# Tuning a nanobody against ribonuclease VapC

The target is ribonuclease VapC from Nitrospirales, or possibly one domain of it. The site is a mostly helical surface that mixes hydrophobic and polar side chains.

Target sequence: MNRPFLIDSDVLIDYLKGFDLACDLMETHIDRIGLSVITIAEIRAGIKGREEEQAFEQFLSAIPHYDVTRTIAEMGGDWVRQFGRSHGVEIPDALIAATAATHNLELKTLNTKHYPMIKDLAQAYQKS

Starting nanobody: EVQLVESGGGLVQTGGSLRLSCTASGSIFSLYEMGWYRQVPGTQYELVAGIVTFSSPNYEDSVKGRFTISRDNAKNTLYLQMNSLKPEDTGMYYCAGKEFLRRPYSWGQGTQVTVSS

Every structure and binding outcome here comes from computational prediction, not measurement. Residues are numbered sequentially along each chain, not by an antibody scheme. Each round makes substitutions in the reference, the best nanobody so far, and is compared with it.

## Round 1: F29Y+F100Y+L101N

In CDR1, F29 rests on target Q58. In CDR3, F100 meets target Y15, L16, A55 and F59, while L101 meets Y15, M26, I30, I33 and F59. What happens when all three become more polar?

The variant is a poorer predicted binder and cannot be placed reliably. Disturbed hydrophobic packing is plausible, though no single substitution can be blamed.

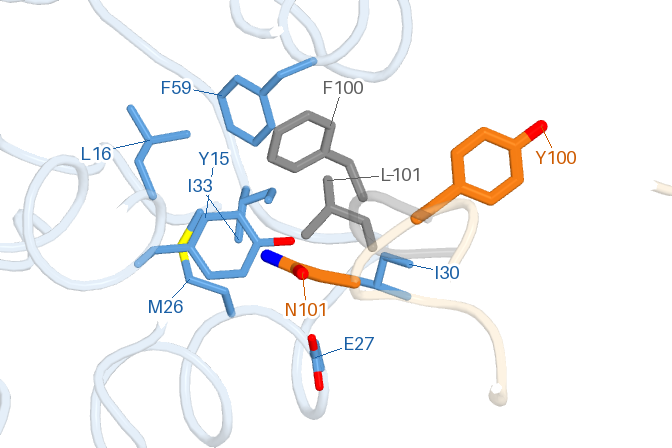
L101N and F100Y on the reference pose near target Y15, M26 and F59, with old side chains gray, new ones orange and target residues blue. In every panel, a dashed line is a polar contact in that particular model; the text counts only contacts that most of the models share.

## Round 2: F29L

Can leucine stand in for the F29 ring that lies against target Q58?

The change is predicted to be neutral, and the reference stays. L29 contacts target Q54 instead, suggesting that the ring is dispensable.

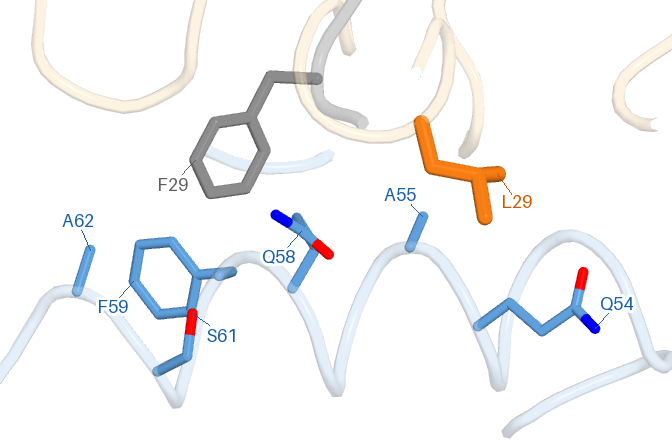
F29L beside target Q54 and Q58.

## Round 3: F29S

What if the same ring on target Q58 gives way to a small, polar serine?

The predicted effect is positive, and F29S is carried forward. S29 only grazes Q58, and framework N73 loses its hydrogen bond to target E51, so the contacts do not explain the gain.

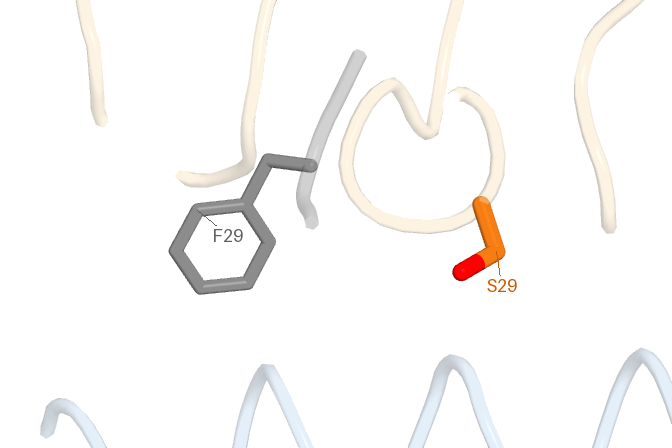
F29S, with the old binder laid onto the new pose.

## Round 4: R102Y

R102 in CDR3 just brushes target E27. How does tyrosine fare there?

By the model, this variant is less likely to bind. Y102 skims target E27 and I30, perhaps giving up attraction to the glutamate for little packing in return.

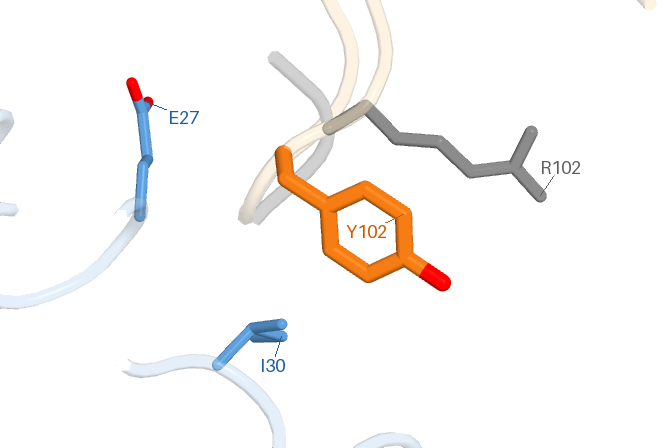
R102Y near target E27 and I30.

## Round 5: S29D+F100N+R103Q

S29 grazes target Q58, F100 covers the patch around target F59, and R103 in CDR3 lies against target E27 while hydrogen-bonding to T28. What do an acid and two amides do here?

They are predicted to be strongly deleterious, and no dependable pose emerges. Losing the F100 ring may contribute, but its effect cannot be separated from the charge changes.

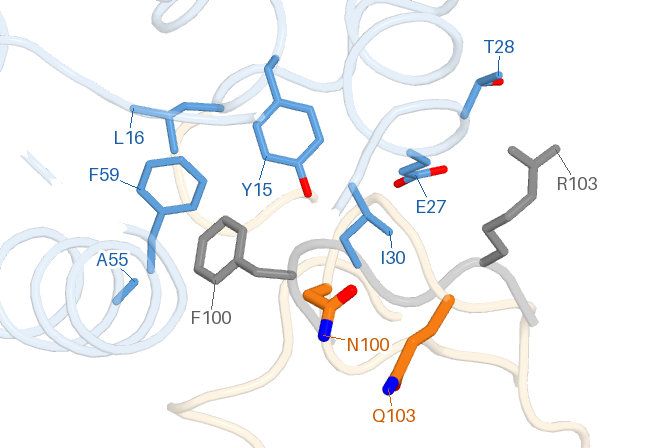
F100N and R103Q on the reference pose, near target E27, T28 and F59.

## Round 6: L101E

L101 nestles among target Y15, M26, I30 and F59, with a backbone hydrogen bond to Y15. How does glutamate compare?

It makes a far poorer predicted binder, whose placement is uncertain. Burying a charge among these hydrophobic residues is probably costly.

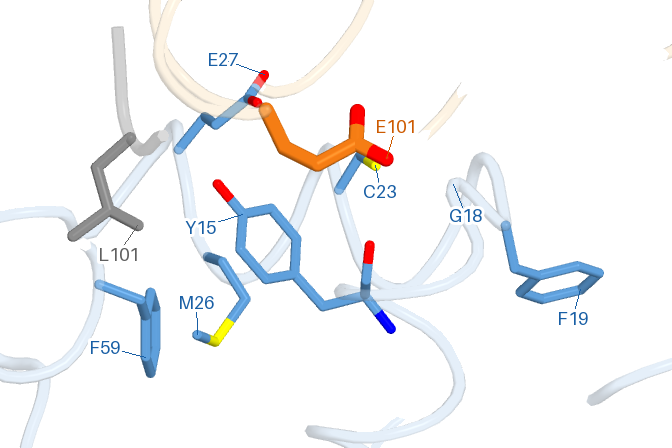
L101E on the reference pose, near target Y15, M26 and F59.

## Round 7: F100L

F100 touches target Y15, L16, A55 and F59. What follows if it stays hydrophobic but loses its ring?

The predicted effect is strongly negative, leaving no trustworthy pose. This patch seems to need the size or flat face of phenylalanine.

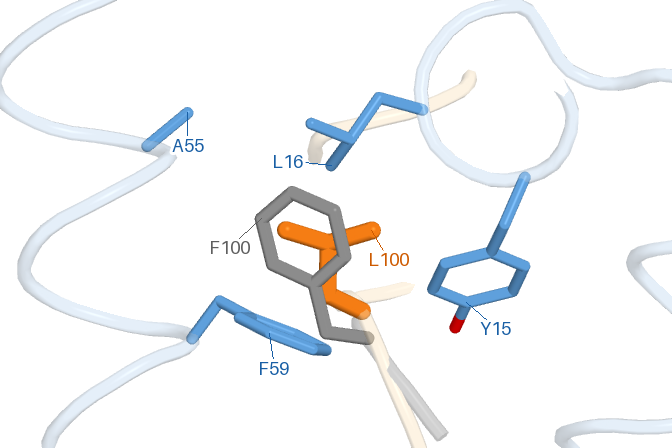
F100L with target Y15, L16, A55 and F59.

## Round 8: F54H

In CDR2, F54 sits against target L16, E52, A55 and F56. What does a histidine ring do in its place?

The nanobody becomes much less likely to bind, by the model, and its position is unresolved. A smaller, more polar ring probably matches this largely nonpolar spot poorly.

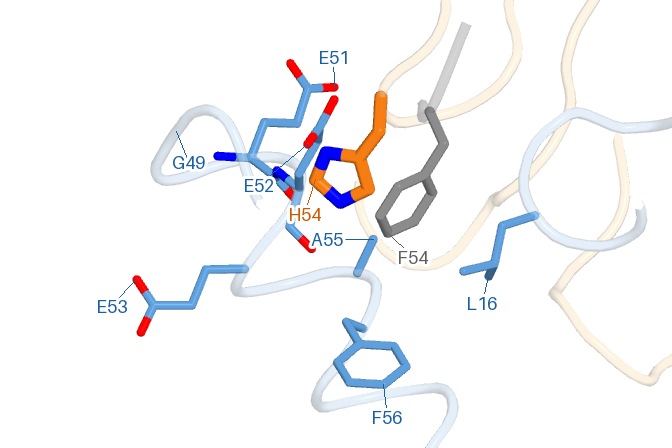
F54H on the reference pose, near target L16, E52, A55 and F56.

## Round 9: Y32L

Y32 in CDR1 makes glancing contact with target Y15, L16 and C23. What comes of trying leucine?

The result is a far better predicted binder and becomes the reference. L32 settles against target Y15 and L16, where a compact hydrophobic group may fit more easily. Elsewhere, S29 reaches target Q54 and R103 forms a salt bridge with target D24, while T53 leaves target E51 and E52, and F100 leaves target L16.

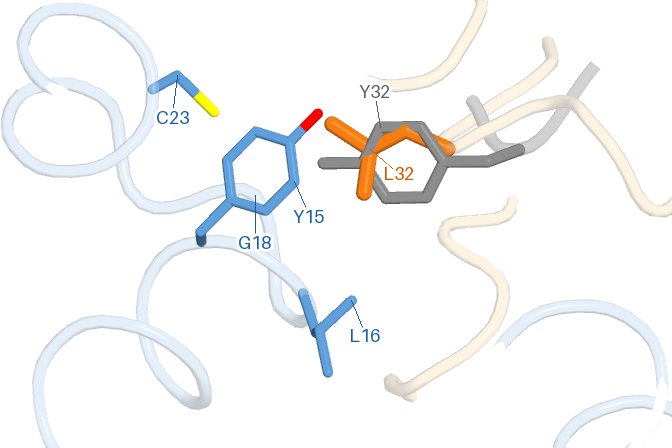
Y32L beside target Y15, L16 and C23.

## Round 10: S30E+F100A+R103K

S30 in CDR1 brushes target Q58, F100 meets target Y15, A55 and F59, and R103 engages target D24, E27 and T28. How does replacing all three turn out?

The combination is predicted to be strongly deleterious and yields no reliable pose. Removing the ring is a likely contributor, given F100L, though the other substitutions may matter too.

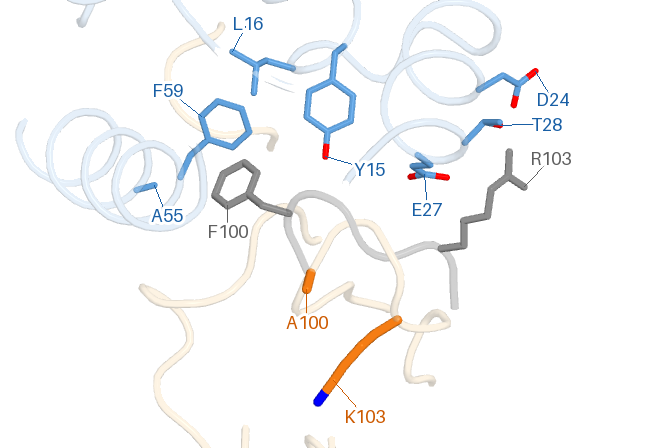
F100A and R103K with target Y15, D24, T28 and F59.

## Round 11: S56D

S56 in CDR2 has no lasting contact with the target. Does a negative charge there matter?

It is predicted to be neutral and is not kept. D56 also forms no stable contact, which probably explains the indifference.

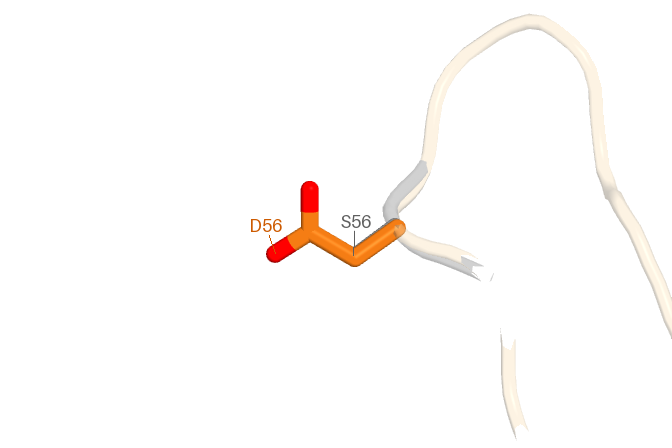
Close-up of S56D on the nanobody.

## Round 12: F54Y

F54 still rests on target L16, E52, A55 and F56. What does adding a hydroxyl do?

The predicted effect is negative. Y54 contacts target L16, K17, E52 and A55 and hydrogen-bonds to the backbone of E52 and F56. Those bonds may not repay the cost of stripping water from the hydroxyl and losing the packing against F56.

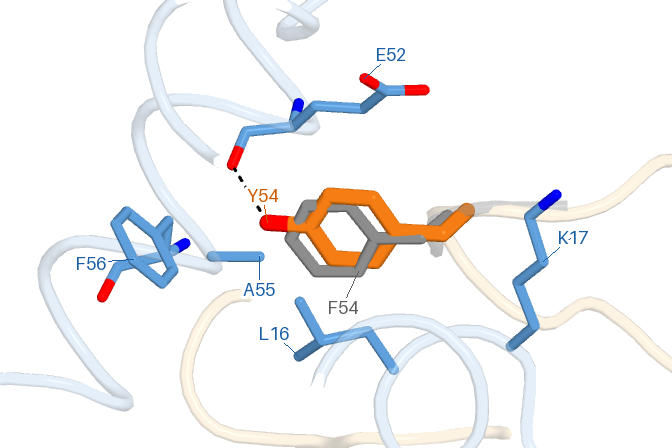
F54Y among target L16, K17, E52 and F56.

## Round 13: L31F+T53V+S56D

T53 in CDR2 leans on target A55, while L31 and S56 make no persistent contact. What happens when they change together?

By the model, the variant is more likely to bind, and all three substitutions are kept. V53 meets target E52 as well as A55, and binder K98 gains packing against target E27, while F31 and D56 remain unengaged. Swapping threonine's hydroxyl for a methyl may help, but neither T53V nor L31F is tested alone.

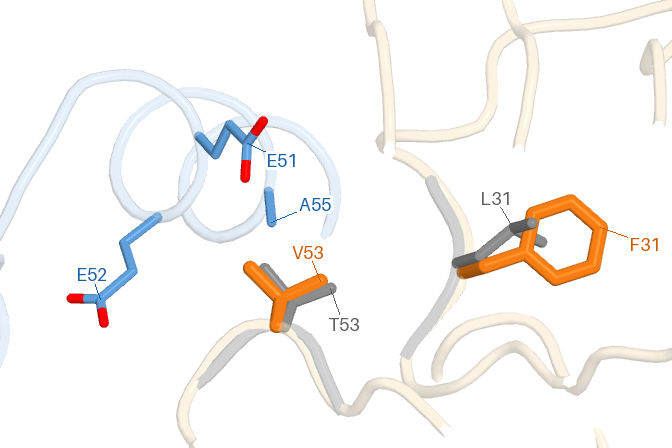
T53V and L31F, with target E51, E52 and A55.

## Round 14: V53F

With V53 against target E52 and A55, what does a larger hydrophobic side chain bring?

It gives a poorer predicted binder. F53 additionally reaches target L16 and F56, while binder F54 loses F56 and picks up target K17, I43 and a backbone hydrogen bond with L16. The adjacent rings may be competing for one spot.

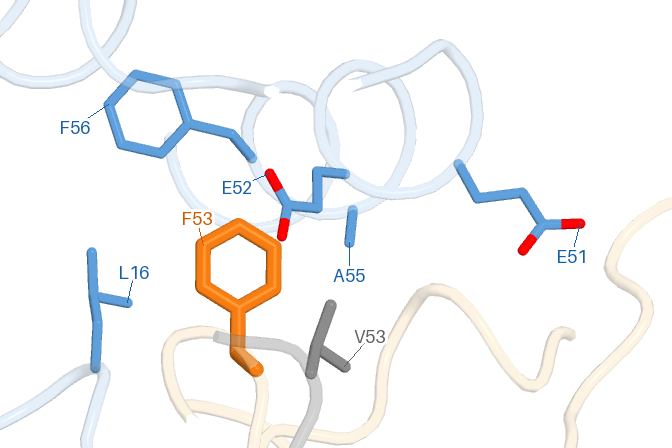
V53F near target L16, E52, A55 and F56.

## Round 15: L101V

L101 lies among target Y15, M26, I30 and F59. How does the shorter valine do?

It is predicted to be strongly deleterious. V101 retains target Y15 and I30 and the backbone hydrogen bond, but trades M26 and F59 for I63. Together with L101E, this suggests that both reach and hydrophobicity count.

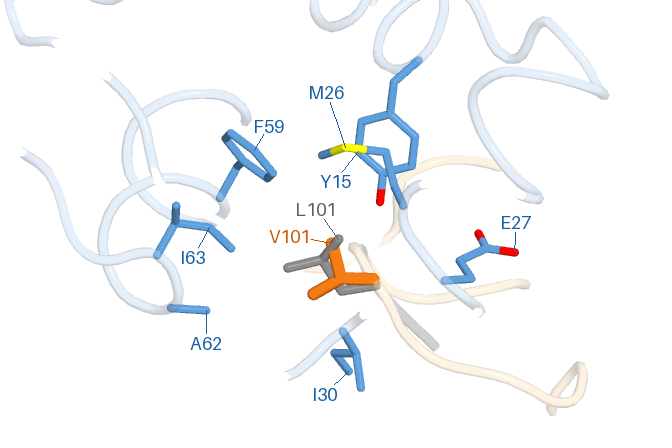
L101V with target Y15, M26, I30, F59 and I63.

## Round 16: V52I+V53I+F100P

V52 touches target K17, V53 touches target E52 and A55, and F100 covers target Y15, A55 and F59. What results from two isoleucines and a proline?

The predicted effect is strongly negative. The isoleucines keep their contacts, with I53 adding target E51, but P100 meets only target Q58 and F59. Lost aromatic packing or a constrained CDR3 backbone could be responsible, although the proline is not tested separately.

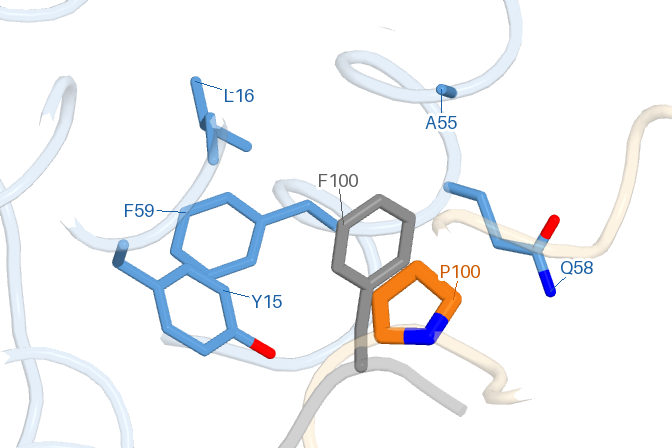
F100P near target Y15, A55, Q58 and F59.

## The final design: F29S+L31F+Y32L+T53V+S56D

The best design comes from round 13. It is a far better predicted binder than the starting nanobody, and its interface is modelled with moderate confidence.

Final sequence: EVQLVESGGGLVQTGGSLRLSCTASGSISSFLEMGWYRQVPGTQYELVAGIVVFSDPNYEDSVKGRFTISRDNAKNTLYLQMNSLKPEDTGMYYCAGKEFLRRPYSWGQGTQVTVSS

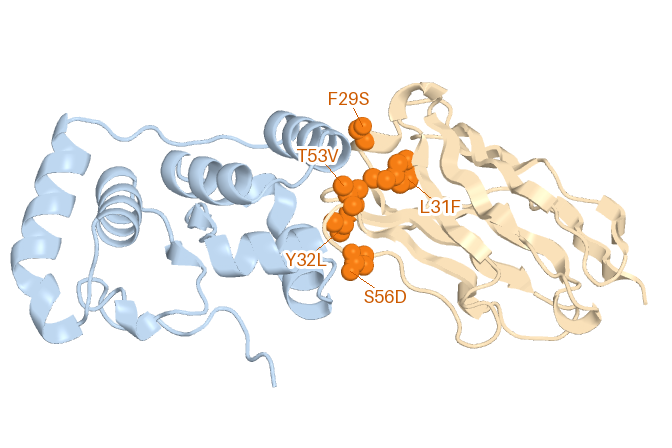
The final complex, with the target pale blue, the nanobody pale orange and the substituted side chains as orange spheres.

## What this target wants

The predictions favor a closely fitted hydrophobic core: binder F54 against target L16 and F56, F100 against target Y15, A55 and F59, and L101 reaching target M26 and F59. Leucine at binder position 32, against target Y15 and L16, gives the largest predicted gain.

Around that core, they favor a small serine at binder position 29, valine over phenylalanine at 53, and arginine over tyrosine at 102. In the final model, K98 forms a salt bridge with target E27 and N73 hydrogen-bonds to target Q54, though neither is varied.

The predictions argue against polar rings at binder position 54, losing the ring at 100, and charge or shortening at 101. Extra contacts at 53 or 54 are best avoided when they cost the ring at 54 its packing against target F56.